The target was an HTH MarR-type domain-containing protein from Couchioplanes caeruleus. Its binding site was mostly helical, with some loop residues contributing, and the binder was a 65-residue minibinder with two helices.

Target sequence: MEAPLTRVLRERGLTPNAWWVLTELSDAGIGTVLPLGRWARRGGLPASSVTVAADLLSRRELVRCRRDSDNRRVVLAEITDAGRQLVAQVRDDLDAATADVHALFTAEERRELAALLARVVSSDADTV

Starting binder: MSEKFKKKLKELQAALMRSYNKAEREYDKLKKKKSKKSKKERKEIEEIKDLIMSLFLIVPFLLYS

Predicted complex (target, then binder):
């Protein structure tokens, strides 16, 4: 049985890798153009997965891609207005799907959890 | 929330995606074998991938309120 949060992505036609790429571009800001391979590899995407994600997003006009004129191996990507709107819609769906989880914790407890998770990331940069 | 914390949260999300993609690669290796053992192992990896993705998707909403 498919996890409820993963279903949110699937129902919007997004794979996890495509979502990662799209949100990285969206968080970079309006008009920001990024070397797609470099940013996608931060999430561990192999080159073939970057190509698949770029094709999916580009065919849906959620991003615009072009090859860098100085280095044709580099693909530059920029999120479109449609891409930003889809990110917002998915985030609204996820917020709705997690509303009950938010109610289980006080704001202080959520901050404590965030602090604990941040310690784990800082202490284990090369293994987990 | 501080900029230092936001940076660490983004690092956590990147680490979760790296773990997800490692699991995906292992799943693909087992898919080629087509045995009862590899089918069971693929199902176990699928459950791990689902857990990782759930964490990846929920972490911003759990932590940013």
């Amino acid at each position: 049985m498919e996890a409820p949060l993963t279903r949110v992505l699937r129902e919007r036609g997004l794979t996890p890798n495509a979502w990662w790429v799209l949100t990285e571009l969206s968080d970079a800001g309006i008009g920001t153009v990024l070397p797609l391979g470099r940013w996608a590899r931060r999430g561990g995407l192999p080159a073939s997965s970057v190509t698949v994600a770029a094709d999916l997003l580009s065919r849906r006009e959620l991003v615009r891609c072009r090859r860098d004129s100085d280095n044709r191996r580099v693909v530059l990507a920029e999120i479109t207005d449609a891409g930003r709107q889809l990110v917002a819609q998915v985030r609204d769906d996820l917020d709705a799907a997690t509303a009950d989880v938010h109610a289980l914790f006080t704001a202080e407890e959520r901050r404590e959890l965030a602090a604990l998770l941040a310690r784990v990331v800082s202490s284990d940069a090369d293994t987990v | 929330m501080s900029e230092k914390f936001k940076k660490k949260l983004k690092e956590l999300q990147a680490a979760l995606m790296r773990s997800y993609n490692k699991a995906e690669r292992e799943y693909d290796k087992l898919k080629k074998k087509k045995s009862k053992k590899s089918k069971k192992e693929r199902k176990e990896i699928e459950e791990i991938k689902d857990l990782i993705m759930s964490l990846f998707l929920i972490v911003p909403f759990l932590l940013y309120s």

At the start, binder helix 1 ran past target A114, L117, A118 and V121, across W20, and along the R42 to L45 loop. Helix 2 lay against target L5, P16, W19, L94 and H102. All structures and binding effects here were computed, and none was measured.

## Round 1: M1D/R18Y

Binder M1 only grazed target R111, while R18 lay along target R42 to G44 and hydrogen-bonded to the R42 backbone. Taken alone, the M1D/R18Y variant was predicted to bind less tightly than the parent sequence, the best design so far, and it was dropped. Y18 kept a main-chain bond to target G43 but lost R42, and D1 made no lasting contact. Tyrosine probably could not replace arginine's flexible reach to the loop backbone.

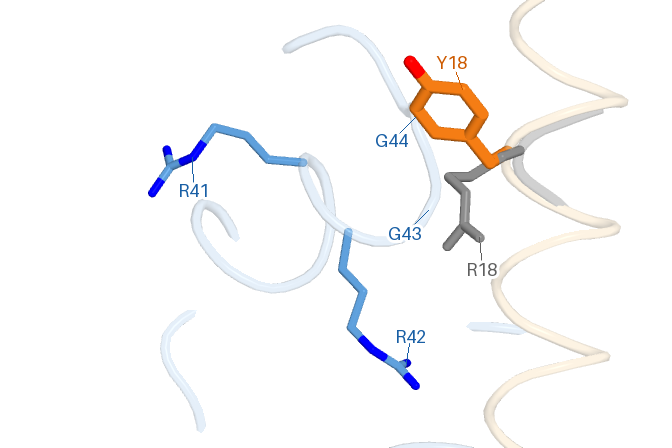
R18Y beside target R42, G43 and G44, with the old side chain gray, the new one orange and target residues blue. Here and below, any dashes link polar atoms that lie close in one sampled model; a bond that most other predictions lack is treated as absent in the text.

## Round 2: S54Q/F56A/L63F

Of these helix 2 residues, only F56 had a steady contact, against target W19 and W20. S54Q/F56A/L63F was predicted to be binding-neutral and was not kept. A56 lost the tryptophans, but Q54 hydrogen-bonded to target T6 and the L5 backbone, and F63 met target R110 and A114. The gains may have offset the lost aromatic packing.

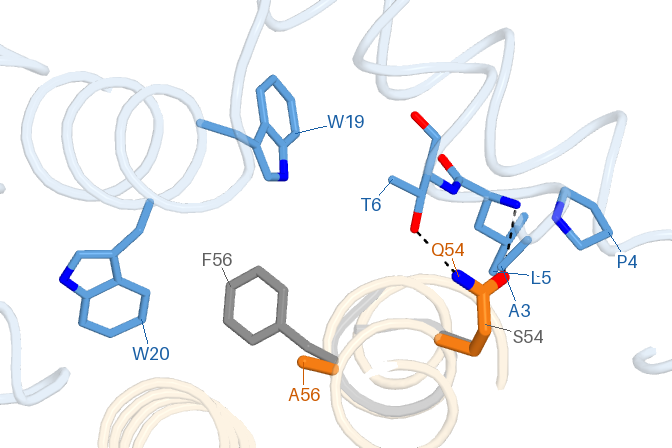
S54Q and F56A with target L5, T6, W19 and W20.

## Round 3: M53F/Y64R

On helix 2, M53 rested on target P16 and Y64 had no steady partner. It seemed that M53F/Y64R left predicted affinity higher, and this became the parent sequence. F53 reached target L9 and W19 as well as P16, while R64 formed a salt bridge with target D95 and contacted H102 and R110. A ring filling a hydrophobic patch and a new charge pair were both plausible contributors.

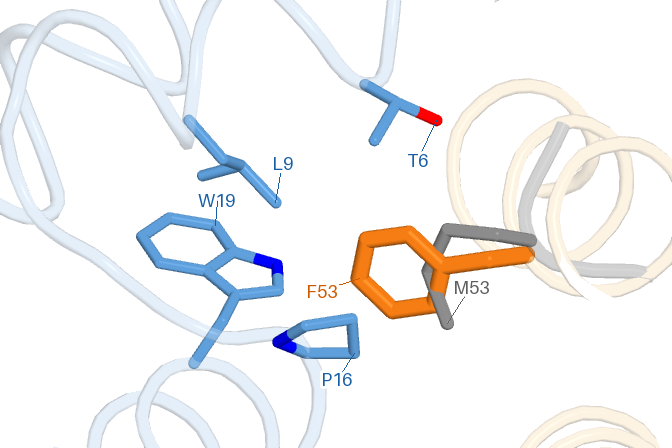
M53F among target T6, L9, P16 and W19.

## Round 4: K29R/D50V

K29 on helix 1 had no regular contact, and D50 on helix 2 just brushed target M1. The computed call for K29R/D50V was that binding was flat, so the parent sequence stood. R29 found no partner and V50 only skimmed target A3, suggesting that both lay outside the core interface.

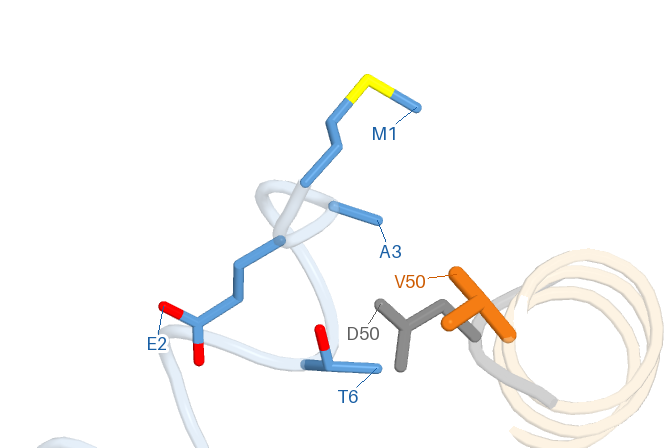
D50V near target M1, E2, A3 and T6.

## Round 5: F5I/N21Q/F53M

Binder F5 had no steady contact in this parent sequence. N21 hydrogen-bonded to target N17 and the G43 backbone, and F53 covered target L9, P16 and W19. In the F5I/N21Q/F53M variant, the modelled interaction was greatly weakened, and it was discarded. The binder could not be placed reliably, so there were no new contacts to interpret. Methionine at 53 had been compatible with the starting pose, which cast suspicion on the extra length of Q21, though that change was not isolated.

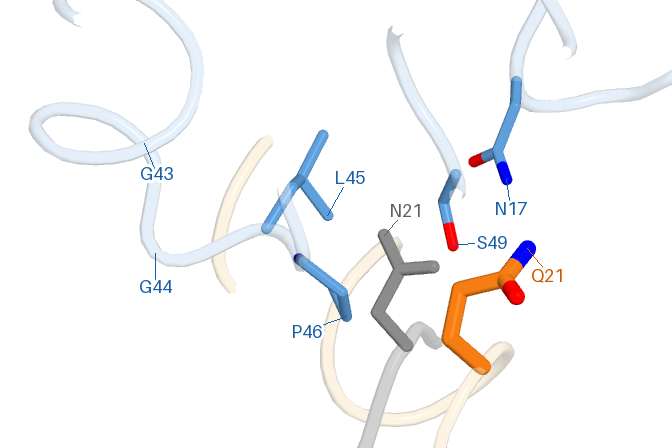
N21Q with target N17, G43, G44 and L45.

## Round 6: A15R/P60Q/F61Q

On helix 1, A15 grazed target D124. On helix 2, P60 had no steady partner and F61 lay against target R91, L94, D95 and T98. A15R/P60Q/F61Q was a large predicted gain for binding, and all three changes were carried forward. R15 formed a salt bridge with target D124, Q60 hydrogen-bonded to target W19 and T23, and Q61 to target D95. The amides likely suited the polar groups here, and removing a proline may also have steadied the helix.

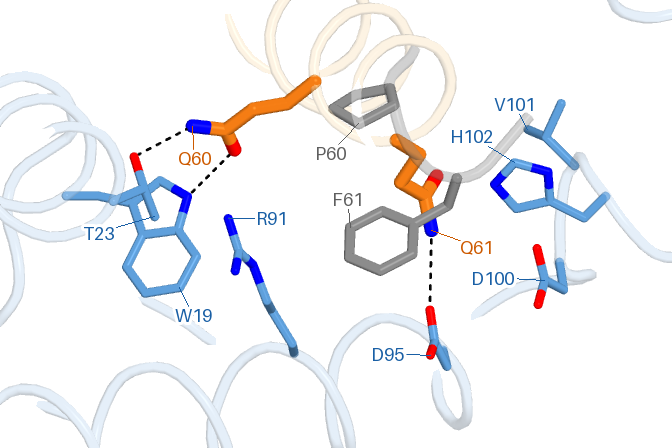
P60Q and F61Q with target W19, T23, R91 and D95.

## Round 7: R15V/R64Y

Binder R15 paired with target D124, and R64 with target D95, close to the like-charged R91. On its own, R15V/R64Y was expected to bind about as tightly as the parent sequence, and it was not adopted. V15 scarcely reached D124, while Y64 hydrogen-bonded to target D27 and leaned on R91. Neither salt bridge seemed essential, perhaps because tyrosine brought its own contacts and relieved the repulsion.

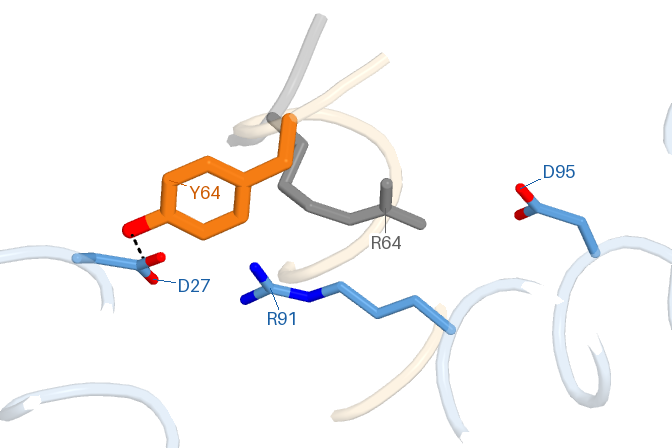
R64Y with target D27, R91 and D95.

## Round 8: K8N/S54K/Q60R

Binder K8 lay on target A118 and hydrogen-bonded to S122, S54 skimmed the target's N-terminal stretch, and Q60 bonded to target W19 and T23. It appeared that K8N/S54K/Q60R left computed affinity far lower, so it was set aside. The binder shifted, N8 kept only faint contacts, K54 had none, and R60 sat near target R91. Trading hydrogen bonds for charge repulsion at 60 was a likely cause.

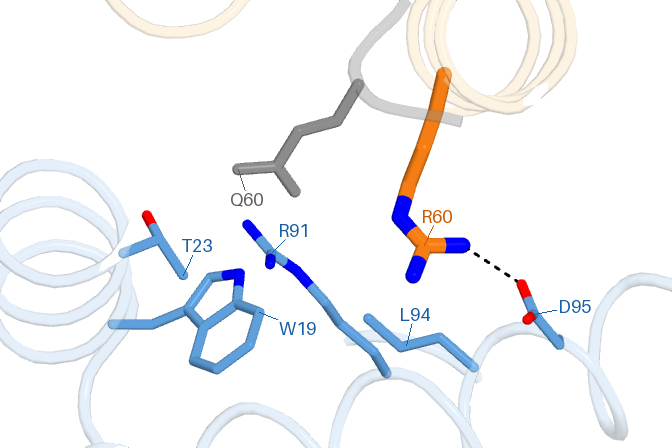
Q60R with target W19, T23, R91 and D95.

## Round 9: F5W/K8Y

Early in helix 1, F5 touched target A115 and A118, and K8 touched target A118 and S122. For F5W/K8Y, the call was flat predicted binding, and the parent sequence stayed. Neither new ring held a steady contact. Losing the old contacts at no evident cost implied that this end of the helix contributed little.

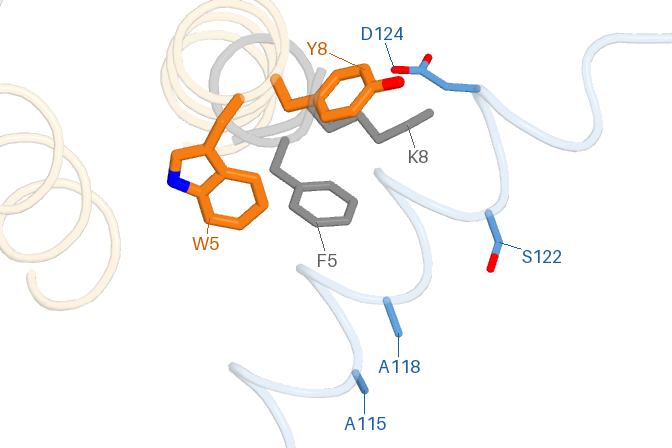
F5W and K8Y near target A115, A118 and S122.

## Round 10: D50L/Q60T/Q61L

Binder D50 lightly brushed target E2, A3 and T6, while Q60 hydrogen-bonded to target W19 and T23, and Q61 to target D95. With D50L/Q60T/Q61L, the predicted interaction was much weaker, and the variant was dropped. L50 settled against target A3 and T6, and L61 against target L94, D95 and T98, but T60 only grazed target R91. Threonine was probably too short to replace glutamine, and the added hydrophobic packing apparently did not repay the lost hydrogen bonds.

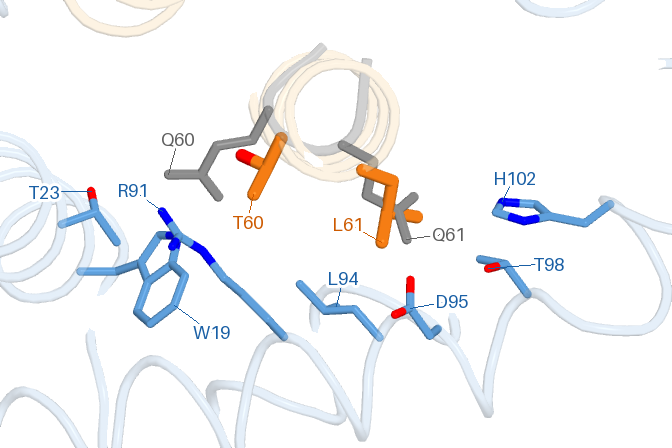
Q60T and Q61L with target W19, T23, L94, D95 and T98.

## Round 11: K8H/M17T/I58W

Binder K8 contacted target A118 and S122, M17 lay across target P16, N17 and W20, and I58 had no regular partner. Taken by itself, K8H/M17T/I58W was expected to bind far less tightly than the parent sequence and was rejected. H8 met target V121 and S122, and W58 met target R110 and L113. T17 touched target G43 and L45 instead of its old partners, and binder A14 also lost W20. Since position 8 had tolerated tyrosine, the short, branched T17 or the bulky W58 seemed the likelier cause.

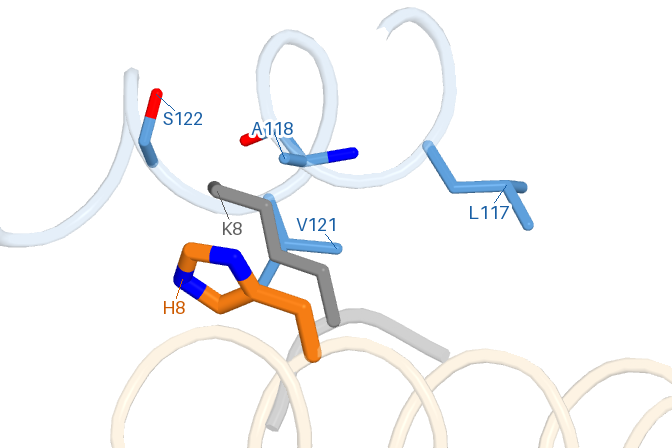
K8H with target L117, A118, V121 and S122.

## Round 12: R15Q/A23W/D50V

Binder R15 held its salt bridge to target D124, A23 had no steady contact, and D50 skirted the target's N-terminus. R15Q/A23W/D50V was modelled as binding-neutral and went no further. Q15 rested on target V121, W23 found no partner, and V50 hardly touched target T6. Again the D124 salt bridge looked dispensable.

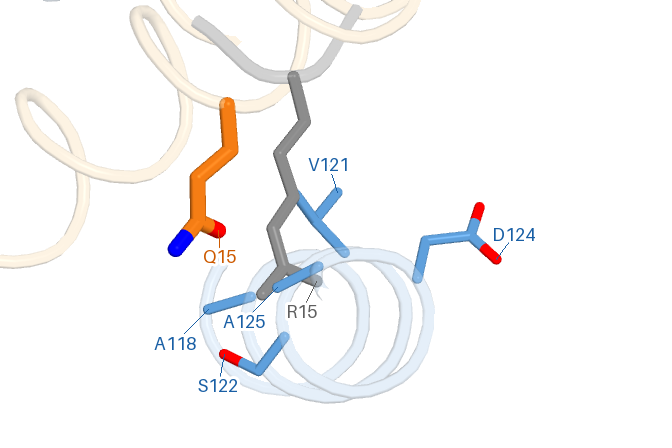
R15Q near target V121, S122 and D124.

## Round 13: M17Q/L62G

M17 on helix 1 covered target P16, N17 and W20, whereas L62 on helix 2 only brushed target L117. It seemed that M17Q/L62G left predicted affinity much lower, and neither change was kept. The binder moved, Q17 retained only W20, G62 had no contact, and binder A14 again came off W20. A polar amide may have fitted this largely nonpolar patch poorly, although glycine could also have loosened helix 2.

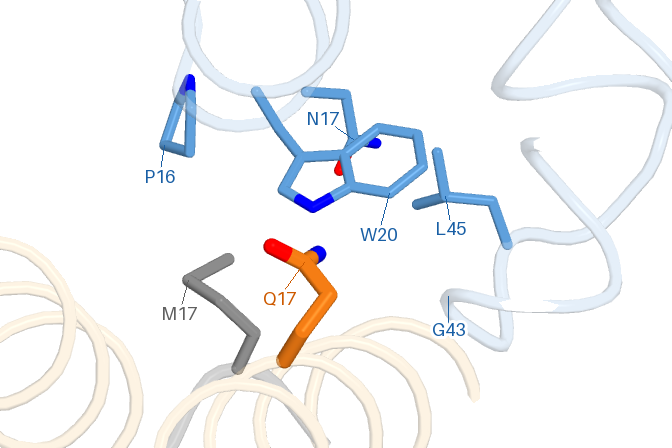
M17Q with target P16, N17 and W20.

## Round 14: F5V/L63I

Binder F5 sat against target A115 and A118, and L63 had no lasting contact. The computed call for F5V/L63I was that binding was up, making it the new parent sequence. V5 touched target A114, while I63 still had no partner. Elsewhere, binder L9 gained target A118, binder K10 paired with target E24, and binder A14 reached target R42. A smaller residue at 5 may have let helix 1 seat better, but the local contacts did not clearly explain the gain.

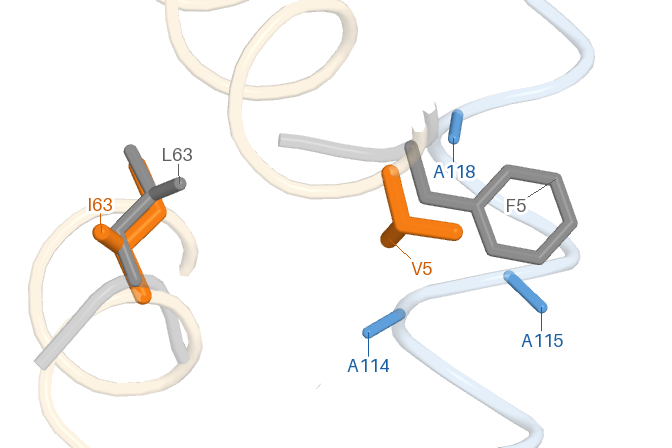
F5V and L63I, shown with target A114, A115 and A118.

## Round 15: R25P/F56W/L57I

Binder R25 hydrogen-bonded to the target G44 backbone, F56 leaned on target W20, and L57 nestled among target L5, L9 and L94. In the R25P/F56W/L57I variant, the modelled interaction was weakened, so the parent sequence remained. W56 added target W19, but P25 lost the hydrogen bond and I57 lost target L9. Proline may also have distorted helix 1, where A14 slipped off target W20 and R42.

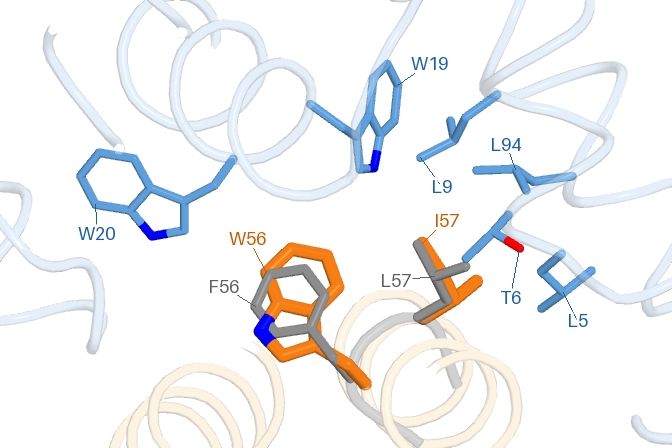
F56W and L57I with target L5, L9, W19, W20 and L94.

## Round 16: Q13K/E26Y

On helix 1, Q13 grazed target E24 and E26 had no steady partner. Viewed alone, Q13K/E26Y was predicted to bind about as tightly as the parent sequence, which was retained. K13 still only grazed E24, Y26 stayed free, and binder K10 lost its salt bridge to E24. A nearby opposite charge was apparently not enough to create a new pair.

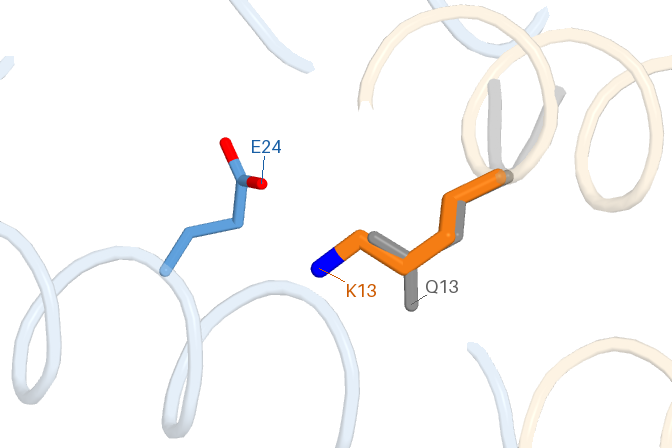
Q13K beside target E24.

## Round 17: R15M/D50R

Binder R15 now rested on target V121, and D50 remained at the fringe of the target's N-terminus. R15M/D50R was neutral for predicted binding and was not taken up. M15 kept the V121 contact and R50 had none. Methionine probably supplied the same packing as arginine's aliphatic stem.

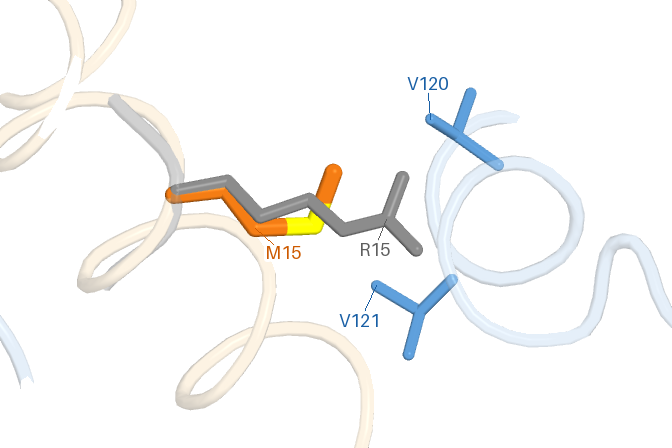
R15M with target V120 and V121.

## What the predictions favored

The best design came from round 14 and carried F5V/A15R/M53F/P60Q/F61Q/L63I/Y64R. It was predicted to bind far better than the starting binder, with a confidently modelled interface.

Final binder: MSEKVKKKLKELQARLMRSYNKAEREYDKLKKKKSKKSKKERKEIEEIKDLIFSLFLIVQQLIRS

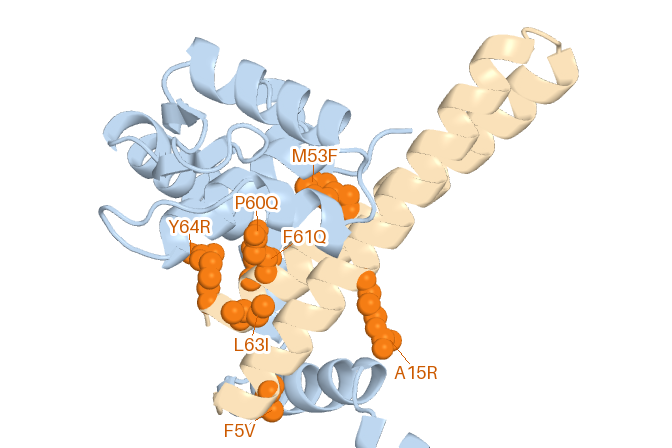
The whole final complex, with the target pale blue, the binder pale orange and side chains that differ from the start as orange spheres.

On binder helix 1, the predictions favored a long nonpolar M17 over target P16 and W20, with A14 alongside, and R18, N21 and R25 hydrogen-bonding to the backbone of the target's R42 to G44 loop. Modest hydrophobic side chains at binder 5, 9 and 12 lined the target helix from A114 to V121.

On helix 2, they favored an aromatic F53 against target L9, P16 and W19, with binder L57 filling the neighboring leucine patch. Glutamines at 60 and 61 supplied hydrogen bonds to target W19, T23, D95 and T98. Position 64 accepted arginine or tyrosine, and positions 15 and 50 tolerated varied chemistry.

The predictions disfavored variants with a short or polar residue at 17, altered loop-binding residues, a short or positively charged residue at 60 near target R91, or a new proline or glycine within a helix. Because every round combined changes, these preferences for individual positions remained inferences.